A threonine on an exposed helix, set among leucine, isoleucine and alanine side chains, marks the middle of our binding site on Alba, a DNA/RNA-binding protein from a Thermoprotei archaeon. The binder is a nanobody, numbered sequentially rather than by an antibody convention. Every structure here is computed, and every verdict on binding is drawn from those models without any measurement.

Target sequence: MESGNTVYIGKKPIIKYILACITLFHEGLNKITIKARGRSIERAINVVESLRKYYMSDIKVHDVRLGSEIVRSINGEPRRVSTITIYLIRNST

Starting nanobody: QVQLVESGGGLVQAGGSLRLSCAASGSISRFLISGWYRQAPGKERELVAAIVNGRIKLYADSVKGRFTISRDNAKNTVYLQMNSLKPEDTAVYYCNFATRFNLDAEEGEGTYWGKGTPVTVSS

Predicted complex (target, then binder):
Amino acid sequence: MESGNTVYIGKKPIIKYILACITLFHEGLNKITIKARGRSIERAINVVESLRKYYMSDIKVHDVRLGSEIVRSINGEPRRVSTITIYLIRNST
Amino acid sequence: QVQLVESGGGLVQAGGSLRLSCAASGSISRFLISGWYRQAPGKERELVAAIVNGRIKLYADSVKGRFTISRDNAKNTVYLQMNSLKPEDTAVYYCNFATRFNLDAEEGEGTYWGKGTPVTVSS
Repeated sequence: MESGNTVYIGKKPIIKYILACITLFHEGLNKITIKARGRSIERAINVVESLRKYYMSDIKVHDVRLGSEIVRSINGEPRRVSTITIYLIRNST
Repeated sequence: QVQLVESGGGLVQAGGSLRLSCAASGSISRFLISGWYRQAPGKERELVAAIVNGRIKLYADSVKGRFTISRDNAKNTVYLQMNSLKPEDTAVYYCNFATRFNLDAEEGEGTYWGKGTPVTVSS
């Protein structure tokens, strides 16, 4: 899922999230945000590390925020899931 | 409007090679993304390889080291060199040009798809 300058990491192949990040920066954004929750958190870290290491070495992790949120199962029961928000910036120079 | 014509598909034995071509009816320099997708029967269409901004090349893990994407702006053509082919590579291959990328939809204005070229890899 993609919304403006935010990429929400889900179950798609990692390459698609990497492609989304690359294209956002090449469309002129200097900052993007990566969000994930629950089991997608490892995948989000994987996307960011692959992006910086193999594709765009001028990207910096500006900030990382950890948290949790309440979501509802299909039967309406509330449950708490872990969250991560990763703020990426392109080289400030 | 841009029309895309894929060619180079066919039947090949495992371990063999094929070179796919995607010729565009006009200049491809305006497209941010040039790429190849594939769809096997009963499966979702998946990204195989892409070039972003004419420079950055990305590959699905399943094809890294075996496939190479390239682009010839003078011929308005994108290529996919497929080496060391496996039966798992059997699919219809589609070329794609887009001015932007959308994770949830690969359709819309500025996005163009070929009709597909079938590739069958036999054991």

That threonine is the target's Thr23, and at the outset the binder's Leu32, Ile33, Val52 and Phe101 gather around it. Each design is built on, and compared with, the working design, meaning the best so far.

Q: In the binder's CDR1, Leu32 rests on target Thr23, while Ser34 has no lasting contact. Can you tell me whether L32E with S34T damages the interface?

A: Yes, predicted binding suffers badly, and no reliable pose emerges. Putting a charge where a hydrophobic contact was may be the cause, but this design cannot separate the two replacements.

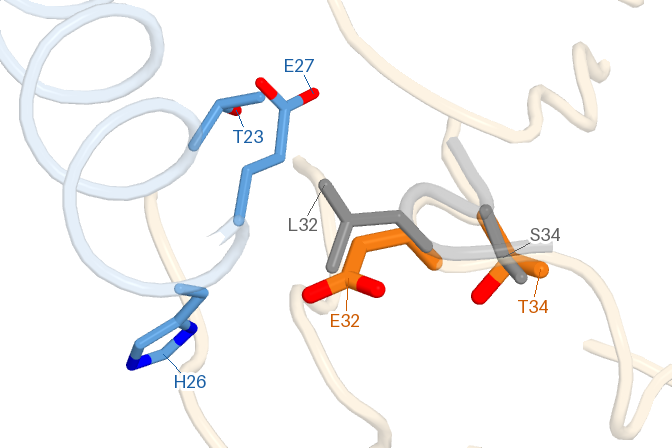
L32E and S34T with target Thr23, His26 and Glu27, with old side chains in gray, new ones in orange and target residues in blue. Here and below, any dashes link polar atoms that lie close in one sampled model; only those that persist from model to model count as bonds in the text.

Q: Phe101, in CDR3, lies across the target's Lys16, Leu19, Ala20 and Thr23. Is F101Y expected to increase affinity?

A: No; little change is expected, and we keep phenylalanine. Tyrosine loses Lys16 but holds the rest, so either ring seems to cover this helix face.

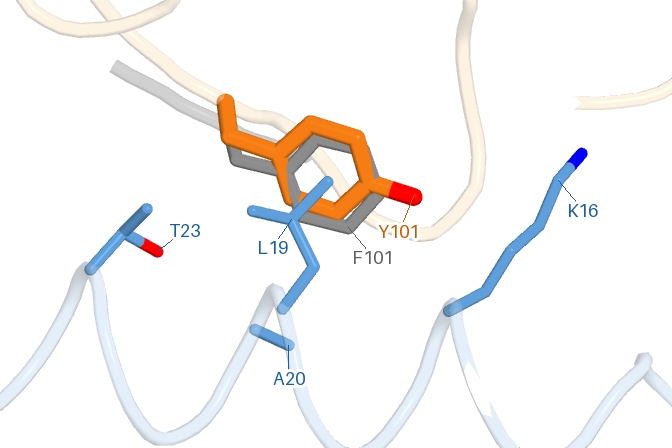
F101Y with target Lys16, Leu19, Ala20 and Thr23.

Q: The binder's Asn102, Ala105 and Glu107, all in CDR3, have no regular target partner. Is the effect of N102H, A105N and E107D together enhancing, neutral or detrimental?

A: Enhancing, by prediction, and this becomes the working design. His102 only grazes target Glu2 and the other two remain unengaged, so their contacts do not explain the gain.

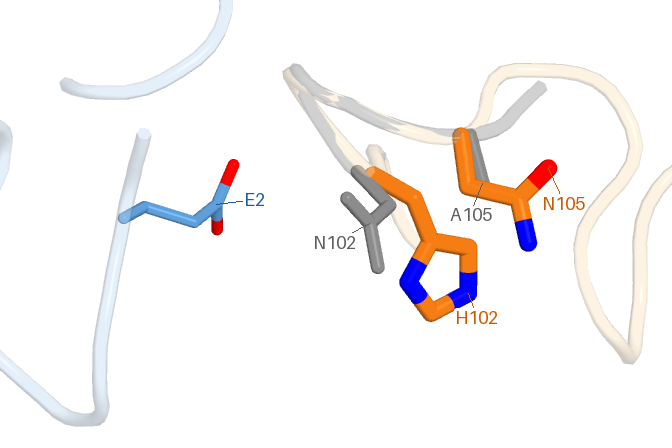
N102H and A105N with target Glu2.

Q: Binder Leu32 touches target Thr23, and Arg100 in CDR3 forms a salt bridge with target Glu27. Does L32Q with R100T damage the interface?

A: Yes, modelled binding suffers greatly, and the nanobody cannot be placed with confidence. Losing either the hydrophobic contact or the charge pair could be responsible.

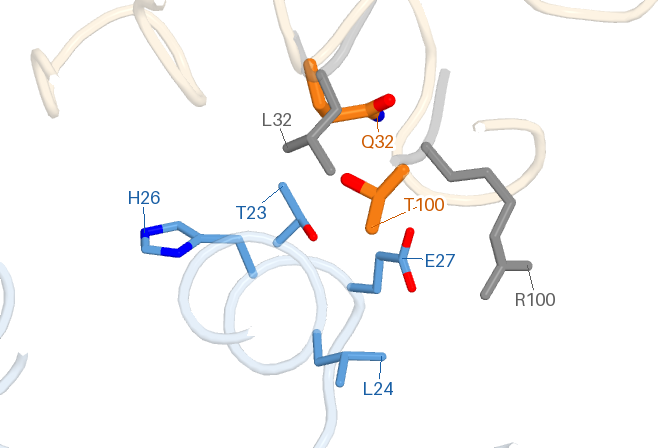
L32Q and R100T laid onto the earlier pose, with target Thr23, Leu24, His26 and Glu27.

Q: Binder Leu32 meets target Thr23; in CDR2, Asn53 meets target His26, and Ile56 meets target Ile22 and Tyr55. Should we expect L32E, N53S and I56N to increase affinity?

A: No; a decrease is expected. Glu32 and Ser53 merely brush His26, and binder Val52 leaves Thr23. Asn56 keeps Ile22 and hydrogen-bonds to the Tyr55 backbone, which apparently cannot offset the thinner packing around Thr23.

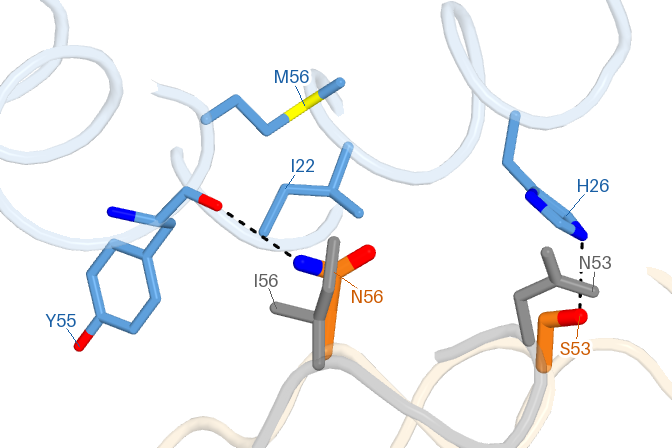
I56N and N53S with target Ile22, His26, Tyr55 and Met56.

Q: Binder Asn53 leans on target His26, and Glu106 in CDR3 pairs with target Lys16. How would you classify N53S with E106D: enhancing, neutral or detrimental?

A: Neutral in the prediction, so neither is kept. Serine still reaches His26 and aspartate still forms the salt bridge, suggesting that both contacts tolerate a shorter side chain.

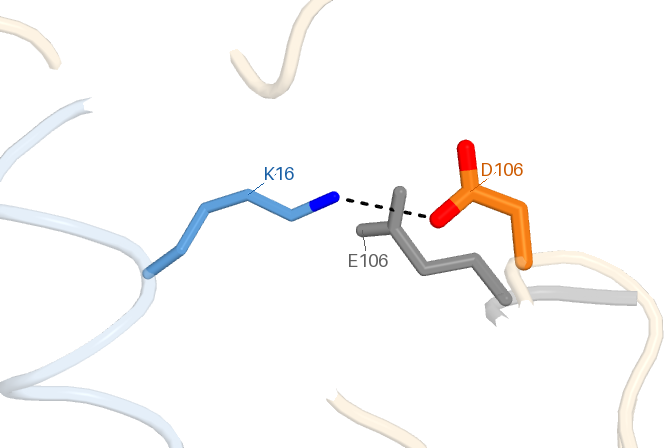
E106D with target Lys16.

Q: Ala50 in CDR2 sits against target Leu19, while Leu103 in CDR3 nestles among the target's Met1, Glu2, Lys12, Lys16 and Tyr17. Would A50L with L103N harm the interface?

A: Yes, predicted binding suffers severely, leaving no dependable pose. Leucine may crowd Leu19, asparagine may be too polar for the pocket, or both.

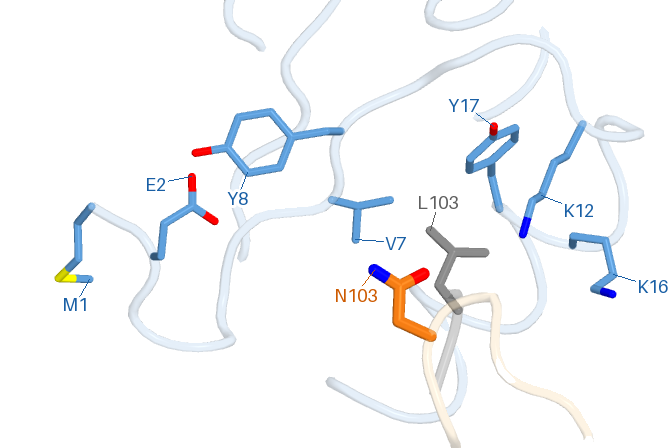
L103N with target Met1, Glu2, Lys12, Lys16 and Tyr17.

Q: Return to binder Leu32, on target Thr23. Is L32E alone expected to raise affinity?

A: No; a large decrease is expected, with no trustworthy pose. This replacement is enough by itself. Glutamate plausibly gives up nonpolar packing while bringing negative charge near target Glu27.

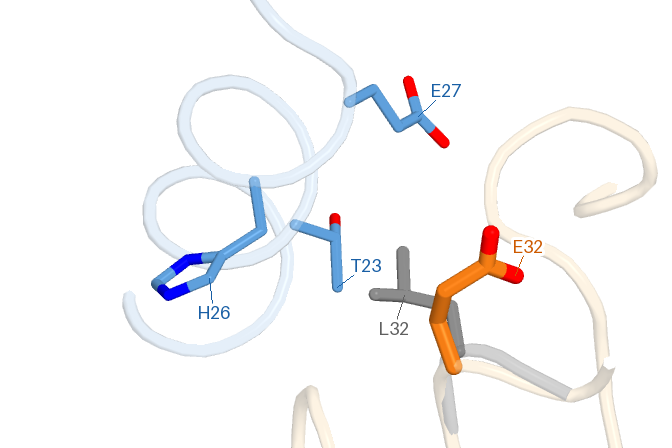
L32E laid onto the earlier pose, with target Thr23, His26 and Glu27.

Q: Leu58 in CDR2 fits among the target's Ile15, Ile18, Leu19, Ile22 and Tyr55, and Thr99 in CDR3 skims target Glu27. Is L58E with T99I enhancing, neutral or detrimental?

A: Strongly detrimental, by prediction, and the pose shifts. Glu58 hydrogen-bonds to Tyr55 and keeps Ile15 but loses the rest, while Ile99 finds no stable partner. The likelier cause is a charge in this hydrophobic patch, though T99I may contribute.

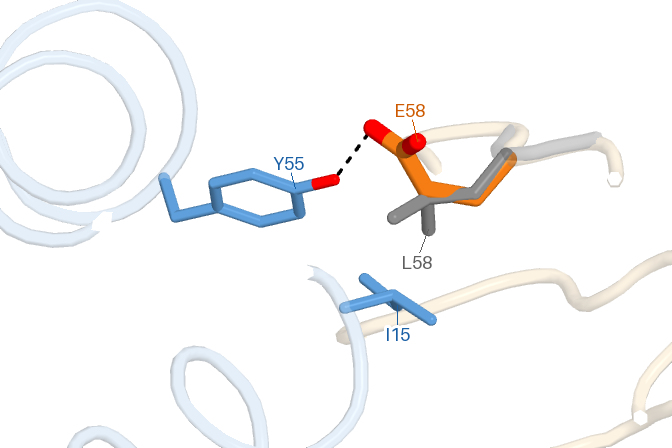
L58E with target Ile15 and Tyr55, the old binder laid onto the new pose.

Q: Binder Leu58 occupies that same patch, and binder Phe101 spans the target helix from Lys16 to Thr23. Can you say whether L58S with F101Y damages the interface?

A: Yes, computed binding suffers heavily, and no convincing pose remains. Since F101Y alone is tolerated in the starting design, suspicion falls on serine, probably too small and polar to stand in for Leu58.

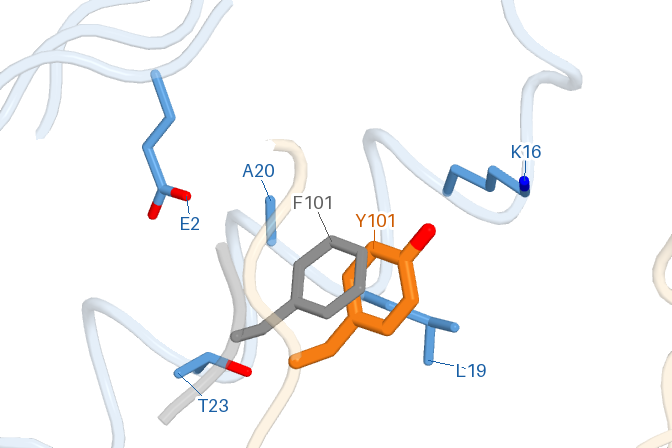
F101Y with target Glu2, Lys16, Leu19, Ala20 and Thr23.

Q: Binder Ile56 lies against target Ile22 and Tyr55. Is I56N by itself expected to increase affinity?

A: No; essentially no change is expected, and the working design stands. Asparagine gives up Ile22 but touches Tyr55 and hydrogen-bonds to its backbone, seemingly an even trade.

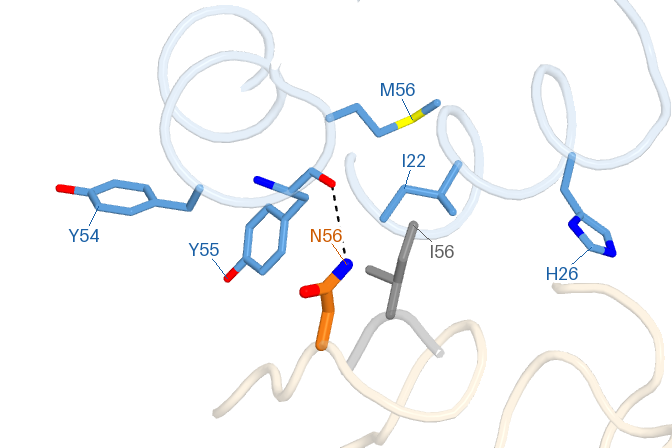
I56N with target Ile22, His26, Tyr54, Tyr55 and Met56.

Q: Lys57 in CDR2 makes only glancing contact with target Tyr55. Classify K57P: enhancing, neutral or detrimental?

A: Enhancing in the model, so it joins the working design. Proline hardly touches Tyr55 either. Other contacts rearrange, including a new salt bridge from binder Arg100 to target Glu2, but the same shifts accompany the neutral I56N and so do not explain the gain. Proline may instead steady the backbone beside Leu58.

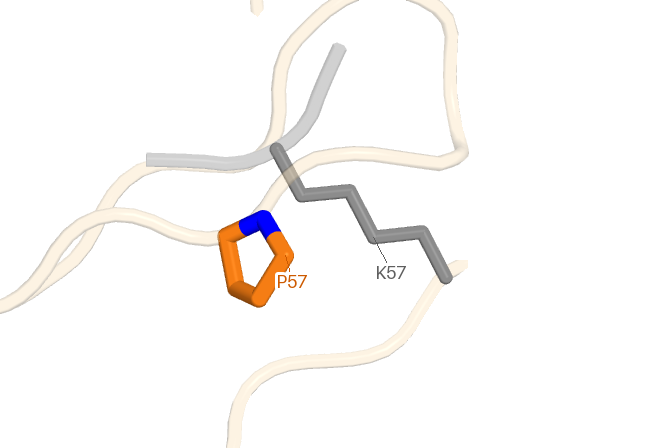
K57P, with no target residue near enough to draw.

Q: Binder Leu103 is surrounded by the target's Met1, Glu2, Lys12, Lys16, Tyr17 and Ala20. Does L103Y damage the interface?

A: Yes, predicted binding suffers. Tyrosine adds hydrogen bonds to the backbone of target Met1, Glu2 and Tyr8, yet loses Lys16. Meanwhile binder Arg100 leaves Glu2 and Thr23, and binder Phe101 loses its backbone hydrogen bond to Thr23. The larger ring appears to make its contacts at its neighbours' expense.

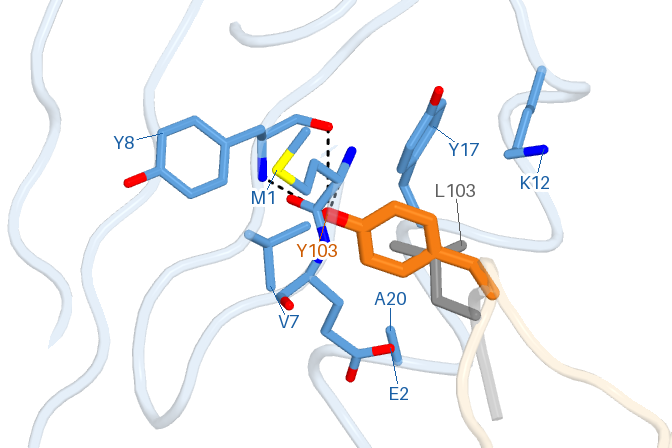
L103Y with target Met1, Glu2, Val7, Tyr8, Lys12, Tyr17 and Ala20.

Q: Binder Leu32 now touches target Thr23 and His26, while binder Asn53 has no lasting partner. Is L32E with N53S expected to increase affinity?

A: No; a steep decrease is expected. Glu32 disengages, Ser53 just brushes His26, and binder Phe101 loses its hydrogen bond to Thr23. Given its earlier effect alone, L32E is the probable cause.

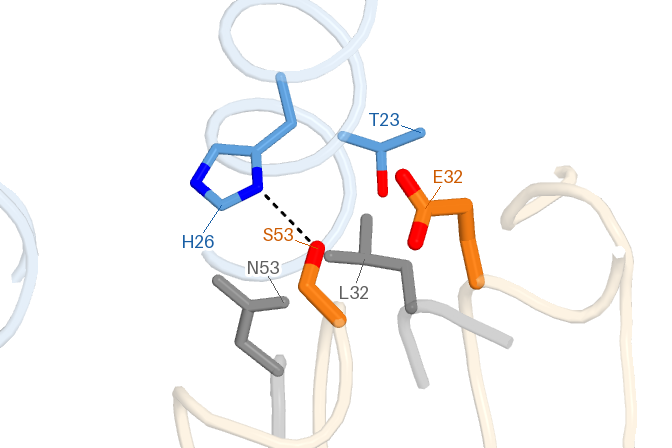
L32E and N53S with target Thr23 and His26.

Q: Now take only N53S, at that unengaged CDR2 position. Enhancing, neutral or detrimental?

A: Neutral, as computed, and it is not kept. Serine makes no regular contact either, which supports blaming glutamate for the preceding loss.

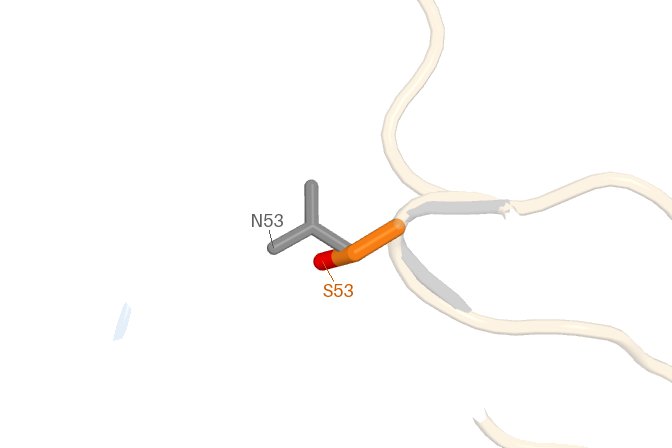
N53S, with no target residue within drawing range.

Q: Neither Ser34 nor Asn53 of the binder holds on to the target. Can you tell me whether S34T with N53S hurts the interface?

A: Yes, binding is predicted to suffer. Neither new residue engages the target, but binder Ala50 loses target Leu19, which binder Ile33 and Val52 now touch. With N53S neutral alone, threonine's extra methyl group is the suspect, perhaps disturbing the packing within the binder.

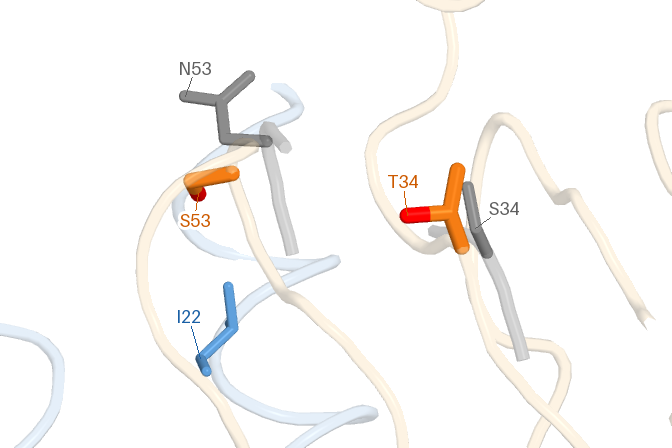
N53S and S34T with target Ile22.

Q: Val52 in CDR2 rests on target Ile22, beside the binder's unengaged Asn53. Is V52A with N53S expected to increase affinity?

A: Yes, an increase is expected, and both enter the working design. Ala52 keeps Ile22 and Ser53 stays free. Binder Arg55 gains a hydrogen bond to the backbone of target Tyr55, despite nearing the like charge of target Arg90. Since N53S alone is neutral, V52A probably drives the gain, perhaps by letting the loop settle closer.

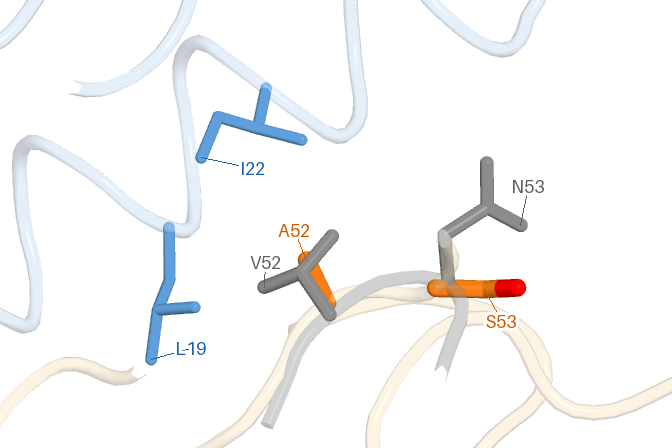
V52A and N53S with target Leu19 and Ile22.

Q: Binder Ile56 now lies on target Tyr54 and Tyr55, and Glu109 in CDR3 has no stable contact. Is I56N with E109P enhancing, neutral or detrimental?

A: Enhancing, by prediction, and both are kept. Asn56 stays against Tyr55 and hydrogen-bonds to the Tyr54 backbone, while Pro109 remains off the target. The bond may suit the altered CDR2, or proline may stiffen CDR3; neither replacement is isolated in this setting.

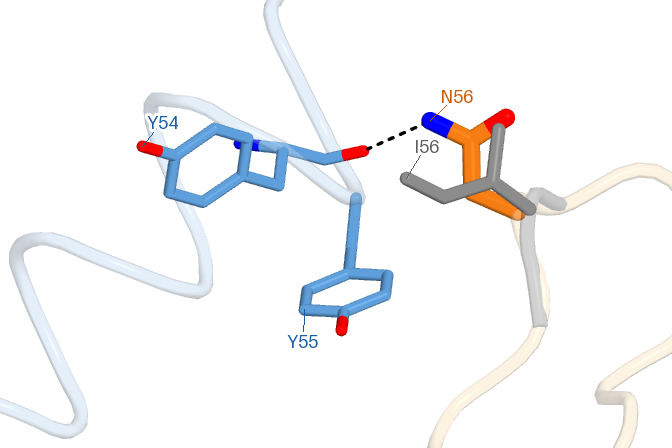
I56N with target Tyr54 and Tyr55.

This last design is the best overall and is predicted to bind far better than the start. It carries V52A, N53S, I56N, K57P, N102H, A105N, E107D and E109P.

Final nanobody: QVQLVESGGGLVQAGGSLRLSCAASGSISRFLISGWYRQAPGKERELVAAIASGRNPLYADSVKGRFTISRDNAKNTVYLQMNSLKPEDTAVYYCNFATRFHLDNEDGPGTYWGKGTPVTVSS

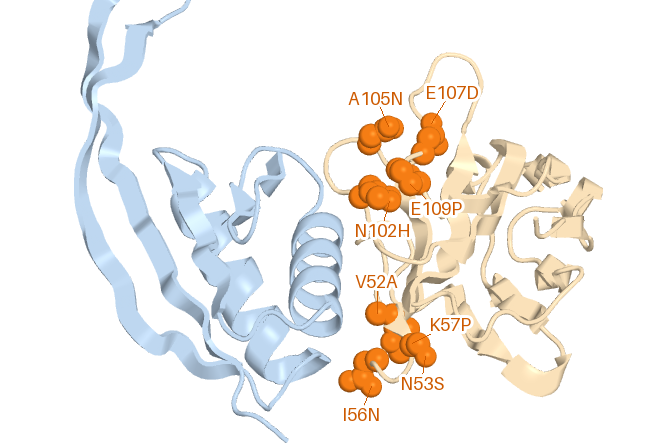
The final complex, with the target in pale blue, the binder in pale orange and the side chains that differ from the start as orange spheres.

So what does this target want? The predictions favor hydrophobic cover along its helix: binder Leu32 on target Thr23 and His26, binder Leu58 in the patch around target Leu19 and Tyr55, an aromatic ring at binder position 101, and leucine at 103, between the helix and the target's N-terminus. Around that core, the favored designs keep complementary charges, with binder Arg100 facing target Glu2 and Glu27, and either acidic side chain at binder position 106 facing target Lys16.

The predicted gains come from the margins of that core. In CDR2 the models favor a small side chain at 52 and proline at 57, and they accept an asparagine at 56 that bonds to the target backbone. They also favor the grouped CDR3 replacements, whose individual roles remain unresolved.

They argue against glutamate at binder position 32 and tyrosine at 103, even though the latter adds hydrogen bonds. Less certainly, because the evidence comes from paired replacements, they also disfavor polar residues at 32, 58 or 103, the loss of Arg100, and added bulk at 34 or 50.